Side-chain replacements in a nanobody directed at a sigma-70 region 2 protein

The target is an RNA polymerase sigma-70 region 2 domain-containing protein from Synechococcales.

Target sequence: MNPHAAANALALQHCDIAATVAGNISRRTGHPKEDLEQIAMLGIIQAARRYSPERGSFRPYARTYANGEVYHYLRDKGFLIKVPASWRELFARGQKLIRLGTDAAEVPERLGLNAERWREIAIACSQKVVACETPHYD

Starting nanobody, numbered sequentially and not by an antibody scheme: EVQLVESGGGLVQPGGSLTLSCAASGFTFGYYFMAWYRQAPGKKRELVAAITDVGFRNYMDSVKGRFTISRDNAKNSVYLQMNSLRAEDTAVYYCARLGFNPDEYDSWGQGTLVTVSS

Co-folded model of the target and the binder:
Amino acid sequence: MNPHAAANALALQHCDIAATVAGNISRRTGHPKEDLEQIAMLGIIQAARRYSPERGSFRPYARTYANGEVYHYLRDKGFLIKVPASWRELFARGQKLIRLGTDAAEVPERLGLNAERWREIAIACSQKVVACETPHYD
Amino acid sequence: EVQLVESGGGLVQPGGSLTLSCAASGFTFGYYFMAWYRQAPGKKRELVAAITDVGFRNYMDSVKGRFTISRDNAKNSVYLQMNSLRAEDTAVYYCARLGFNPDEYDSWGQGTLVTVSS
Repeated sequence: MNPHAAANALALQHCDIAATVAGNISRRTGHPKEDLEQIAMLGIIQAARRYSPERGSFRPYARTYANGEVYHYLRDKGFLIKVPASWRELFARGQKLIRLGTDAAEVPERLGLNAERWREIAIACSQKVVACETPHYD
Repeated sequence: EVQLVESGGGLVQPGGSLTLSCAASGFTFGYYFMAWYRQAPGKKRELVAAITDVGFRNYMDSVKGRFTISRDNAKNSVYLQMNSLRAEDTAVYYCARLGFNPDEYDSWGQGTLVTVSS
């Protein structure tokens, strides 16, 4: 017997949770619902594999994992970054340097940062603009 | 060893409030989703509230607006603020650590009794 057969069947019976969770988060964040729905479904599968009937209703348990998986995905891709005040200050200083004529490539060094750190700050402080693009820098 | 120790249960009158606390140890707390379950005599255990590692909160319908789950990762603690308590909220309340790794099962504490009675 496939040890996951019952869990997989349970998860498939509750695909509507994935659609609902993805829809809610899509409206809050602007990310495409269809992408989030696939991620939410992975969360429901994880819940189903851990679930036992003596723990009560499956649906609220599954909803927790569906939301958790989607927010993990968005956080890992940098889309839900809470920006510290120190990062906003550095970003403002960097933008001022550029406005006053500093070459954008020299900004990290002028701020005492490596390029990777500056890129993280710039992405975080410009989240809406960057979150819809996929360029990756080494 | 995973340890989950609930406290704060007791006797309270309808309309009253209680705060339940759960002290966690034996695992990396910040990686895990946490939950509160309850079980009334003769009833099935039910999930009351859950909170993800990033703070998303989920509630059963009957407690929505009355109960608030929260966590403090610096103190390895989970809380359940229960307001506007009703007789049907009478139950043993359990803190739970929900599984994180693929083959990992949920862990539970021993529970704390909440009695809502006039």

All structures and binding effects are model predictions, and experiments might show something different.

The first step, p.Asp106Tyr in the binder's CDR3, is computed to be unfavorable. Asp106 forms a salt bridge with target Arg55 and a hydrogen bond to target Tyr61, whereas the tyrosine variant cannot be placed reliably. Loss of the charge pair is a plausible cause. The starting design remains the template, the best design so far on which each step builds.

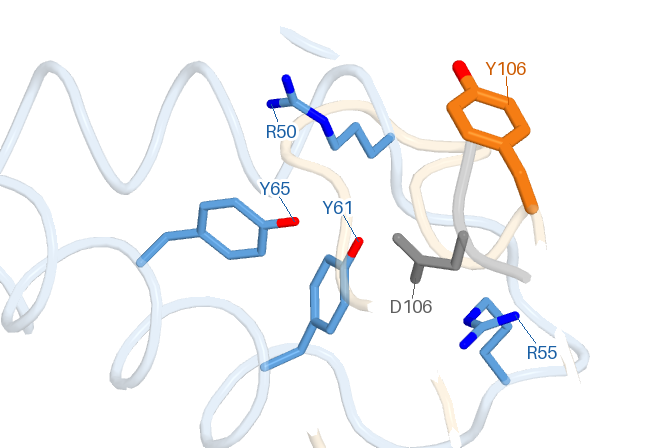
The p.Asp106Tyr variant is laid onto the earlier pose, with the old side chain gray, the new one orange and target Arg50, Arg55, Tyr61 and Tyr65 blue. Each close-up shows one of several predicted models, with close polar atoms joined by dashes; only those that persist from model to model count as bonds in the text.

In CDR2, p.Asn58Asp is computed to be favorable and enters the template. Asn58 hydrogen bonds to target Arg63, Thr64 and the backbone of Pro60. Aspartate exchanges these bonds for a salt bridge with Arg63, suggesting that a negative charge suits this site better than a neutral amide of similar size.

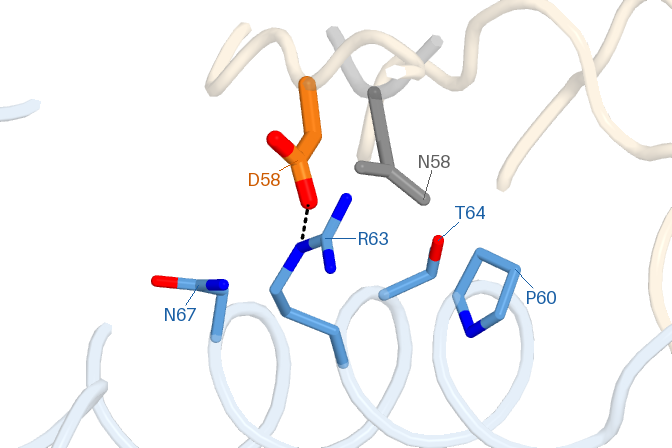
Replacement p.Asn58Asp is shown with target Pro60, Arg63, Thr64 and Asn67.

The CDR2 replacement p.Phe56Ser is computed to be strongly unfavorable and is discarded. The phenyl ring rests against target Asn67 and Tyr71, and with serine no dependable binding arrangement emerges. A small polar side chain probably cannot cover this stretch of helix.

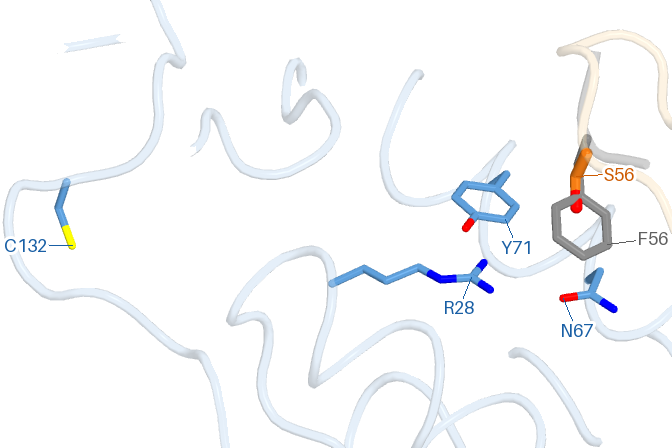
Target Arg28, Asn67, Tyr71 and Cys132 are drawn around p.Phe56Ser.

At the same position, p.Phe56Leu is computed to be strongly unfavorable. Leucine is nonpolar like the ring that meets target Asn67 and Tyr71, yet the binder's placement becomes uncertain. Hydrophobicity alone appears insufficient in this template, which keeps Phe56.

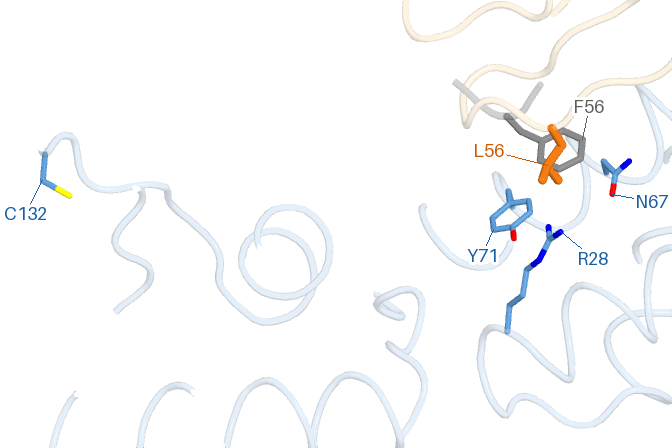
Replacement p.Phe56Leu appears with target Arg28, Asn67, Tyr71 and Cys132.

The next step, p.Ala50Ser in CDR2, is computed to be favorable and is carried forward. Alanine lies against target Thr64, and serine preserves that contact while adding a hydrogen bond to it. The gain likely comes from giving the threonine a polar partner with little extra bulk.

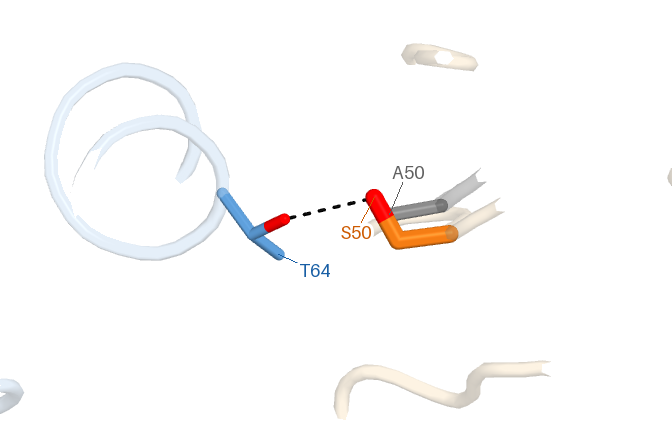
Replacement p.Ala50Ser is shown beside target Thr64.

Together, p.Thr52Ile in CDR2 and p.Leu98Phe in CDR3 are computed to be favorable, and both join the template. Ile52 keeps threonine's contact with target Gly68 and also reaches Tyr71. Phe98 keeps leucine's contacts with target Tyr61 and Tyr65 and adds Thor64, while binder Leu47 now meets target Pro60. Fuller nonpolar coverage of the helix may explain the gain, but neither replacement can be credited separately.

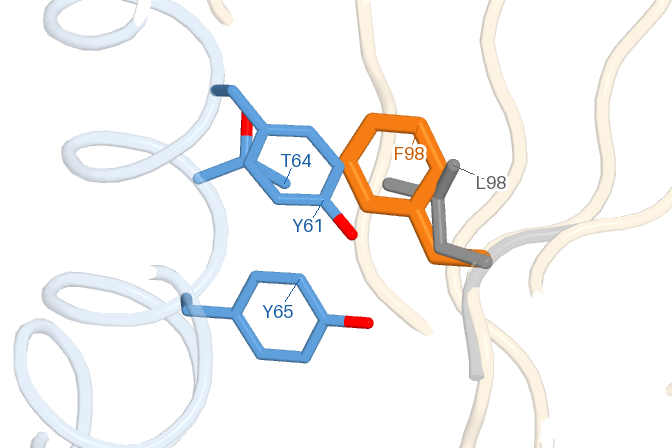
Replacement p.Leu98Phe is shown with target Tyr61, Thr64 and Tyr65.

Combining p.Ser50Val with p.Asp58Leu is computed to be strongly unfavorable, so neither is kept. The variant has no well-defined position on the target. These nonpolar side chains can supply neither the hydrogen bond from Ser50 to target Thr64 nor the salt bridge from Asp58 to target Arg63, and either loss could contribute.

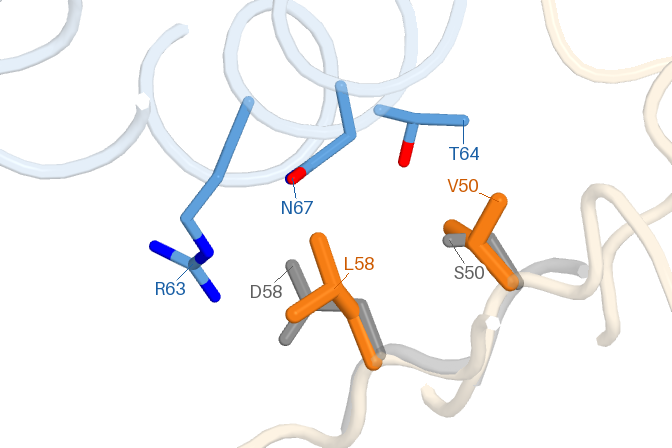
The variant carrying p.Ser50Val and p.Asp58Leu is laid onto the earlier pose beside target Arg63, Thr64 and Asn67.

A step pairing p.Ser50Asn with the CDR3 replacement p.Asn101Asp is computed to be strongly unfavorable, and the template stands. Asn50 still touches and hydrogen bonds to target Thor64, and residue 101 keeps its backbone hydrogen bond to target Arg50. The contacts do not explain the decline or show which replacement causes it.

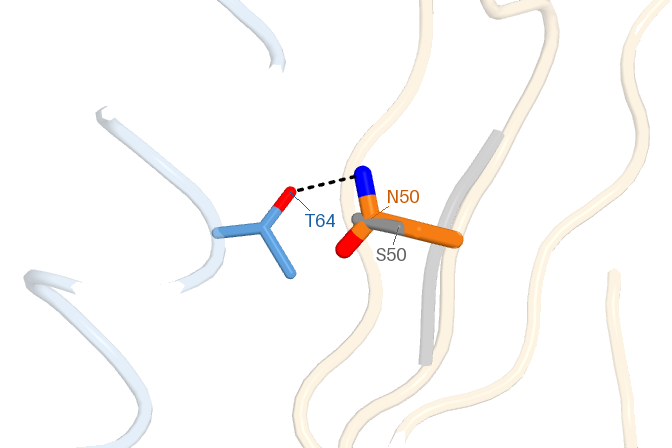
Replacement p.Ser50Asn is drawn next to target Thor64.

In CDR3, p.Asp103Gly is computed to be strongly unfavorable and is dropped. Neither residue touches the target consistently, but the binder shifts and its Asp53 loses both packing and a hydrogen bond with target His72. Glycine may loosen the loop, disturbing the interface indirectly.

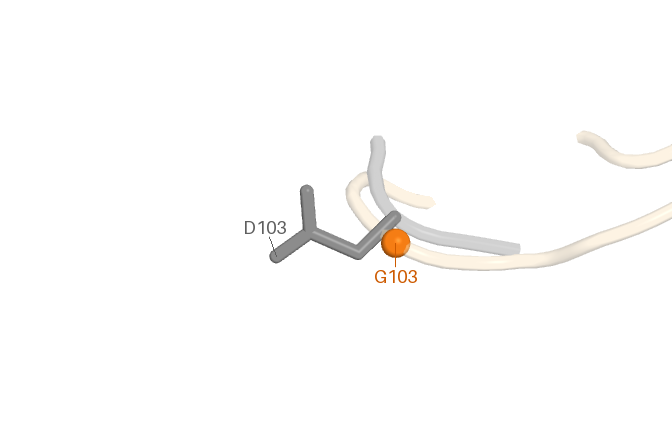
The site of p.Asp103Gly is shown with the old binder laid onto the new pose.

The CDR3 replacement p.Phe100Lys is computed to be roughly neutral, and Phe100 stays. Both residues hydrogen bond to target Arg50 through the backbone, which may be why such different side chains fare alike.

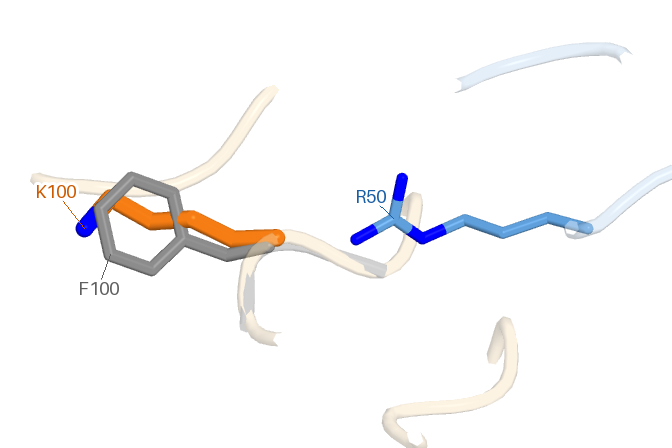
Replacement p.Phe100Lys appears beside target Arg50.

For p.Phe56Ile, the computed outcome is essentially unchanged, and the template keeps phenylalanine. Isoleucine retains the contact with target Tyr71 but gives up Asn67, so a ring does not seem essential here. The contrast with leucine could reflect its different branching or the intervening template changes, including Ile52, which also touches target Tyr71.

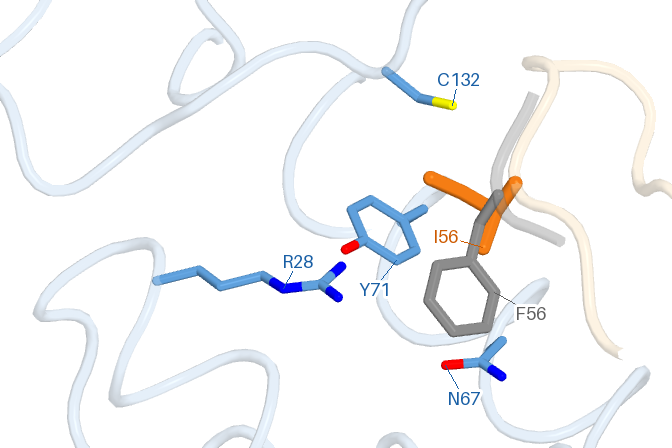
Replacement p.Phe56Ile is shown with target Arg28, Asn67, Tyr71 and Cys132.

The step p.Phe56Tyr is computed to be about neutral and is not adopted. Tyrosine lies against target Asn67 and Tyr71 as phenylalanine does, and its hydroxyl makes no evident new bond.

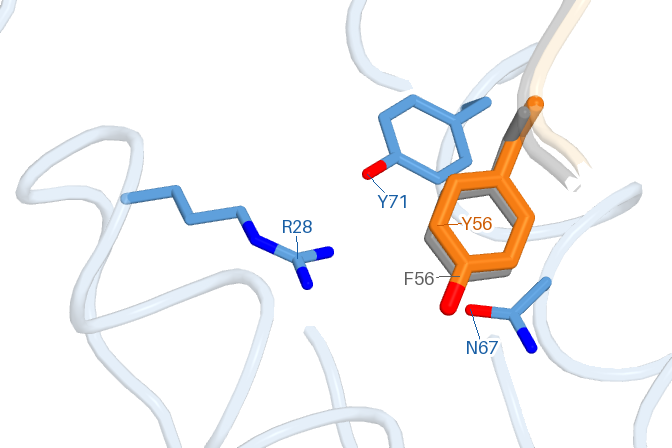
Target Arg28, Asn67 and Tyr71 are drawn around p.Phe56Tyr.

In CDR2, p.Asp53Trp is computed to be strongly unfavorable, leaving the template as it is. Asp53 sits against target His72, hydrogen bonds to it and forms a salt bridge with Arg75. Tryptophan touches target Tyr71 and His72 without either polar interaction, and the binder moves, bringing its Phe100 against His72. The added packing apparently cannot compensate for the lost carboxylate.

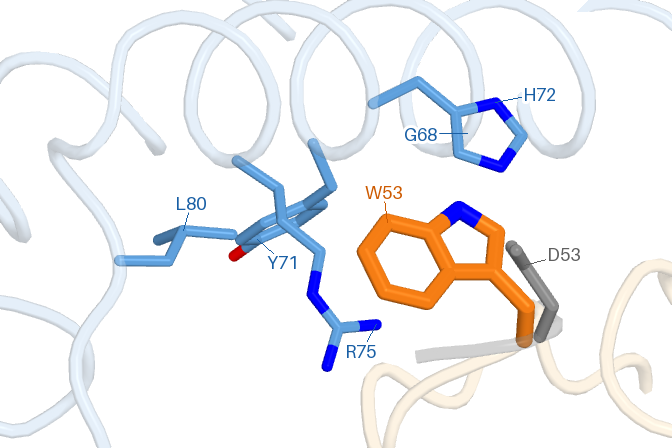
Replacement p.Asp53Trp is shown with target Gly68, Tyr71, His72, Arg75 and Leu80.

The replacement p.Asp106Phe is computed to be unfavorable and is set aside. Phenylalanine preserves aspartate's packing against target Arg55 and Tyr61 but loses the salt bridge and the hydrogen bond. Taken with the tyrosine result, this suggests that the site prefers an acid to an aromatic ring.

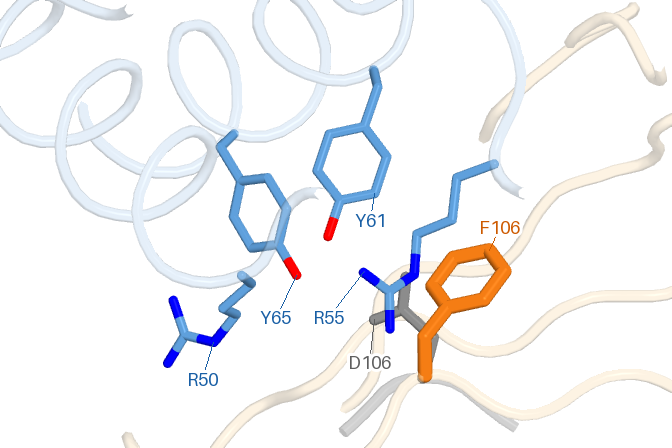
Replacement p.Asp106Phe appears with target Arg50, Arg55, Tyr61 and Tyr65.

Within CDR3, p.Gly99Pro is computed to be favorable and becomes part of the template. Proline keeps glycine's backbone hydrogen bond to target Tyr65, adds one to target Arg50 and rests against that arginine. Nearby, binder Arg97 gains a backbone hydrogen bond to target Arg55, and binder Pro102 meets target Arg50, while binder Asn101 loses its bond to Arg50. Binder Asp106 trades its hydrogen bond to target Tyr61 for one to Ser52 and stops packing against Arg55, though the salt bridge persists. Proline restricts backbone rotation and may hold the loop in a shape that fits this surface.

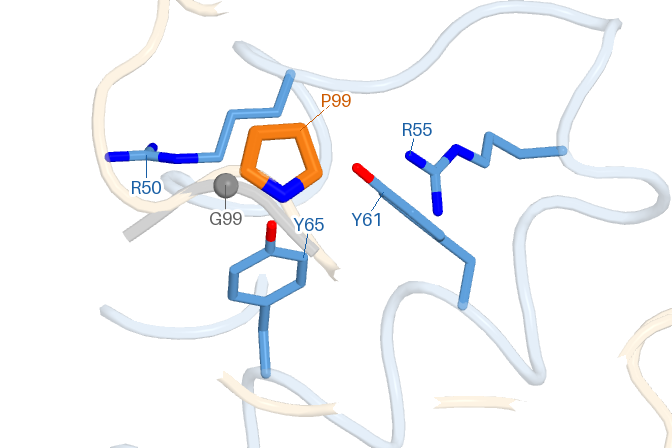
Replacement p.Gly99Pro is shown with target Arg50, Arg55, Tyr61 and Tyr65.

The CDR2 step p.Gly55Leu is computed to be strongly unfavorable and is not retained. Binder Gly55 has no persistent target contact, whereas leucine makes a backbone hydrogen bond to target Arg28 in a shifted complex. Binder Phe33 leaves target Tyr65 and His72 for Asn67, and binder Tyr37 loses its hydrogen bond to the backbone of target Arg55. New contacts from binder Phe56 to target Ile25 and binder Pro99 to target Tyr65 do not make up the difference. Glycine may permit a turn that leucine strains.

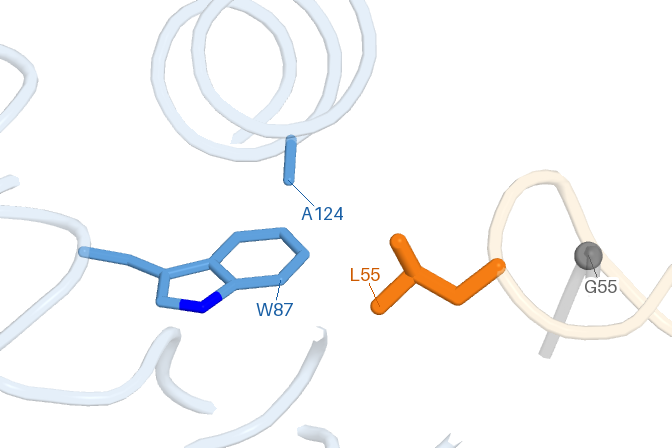
Replacement p.Gly55Leu is shown with target Trp87 and Ala124, the old binder laid onto the new pose.

The replacement p.Ser50Thr is computed to be unfavorable, and serine stays. Threonine still touches target Thor64 but no longer hydrogen bonds to it. Its extra methyl group may turn the hydroxyl away from its partner.

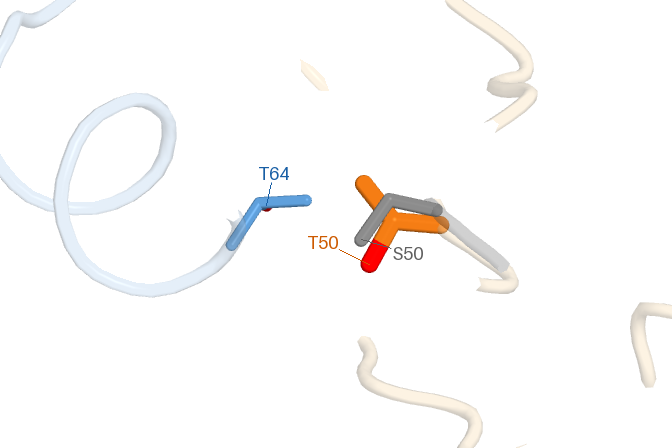
Replacement p.Ser50Thr is drawn beside target Thor64.

The best design overall carries p.Ala50Ser, p.Thr52Ile, p.Asn58Asp, p.Leu98Phe and p.Gly99Pro. It is computed to be far more favorable than the starting nanobody, and its interface is predicted with confidence.

Final sequence: EVQLVESGGGLVQPGGSLTLSCAASGFTFGYYFMAWYRQAPGKKRELVASIIDVGFRDYMDSVKGRFTISRDNAKNSVYLQMNSLRAEDTAVYYCARFPFNPDEYDSWGQGTLVTVSS

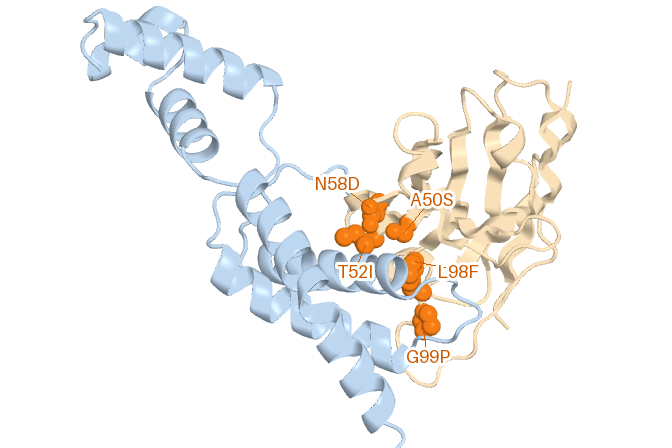
The whole final complex shows the target in pale blue, the binder in pale orange and the side chains that differ from the start as orange spheres.

The predictions favor a binder that covers the target helix from Pro60 to Arg75 with nonpolar side chains and pairs nearby arginines with acids. Binder Phe33, Leu47, Ile52, Val54, Phe56 and Phe98 provide the cover, although Ile52 and Phe98 are supported only as a pair. Binder Asp53, Asp58 and Asp106 meet target Arg75, Arg63 and Arg55, respectively, and framework Tyr37 and Trp108 also lie against target Arg55. Serine is preferred at binder position 50 for its hydrogen bond to target Thor64, and proline at 99, where CDR3 engages target Arg50 and Tyr65 through the backbone. Binder position 100 tolerates lysine, and position 56 accepts isoleucine or tyrosine in a later template, all without clear predicted gain.

The predictions argue against aromatic residues in place of binder Asp53 or Asp106, threonine at 50, and serine or leucine at 56, at least in the early template. They also disfavor Val50 with Leu58, and Asn50 with Asp101. Binder Gly55 and Asp103 appear worth keeping despite having no lasting target contact, since the replacement tried at each displaces the modelled binder and is computed to be strongly unfavorable.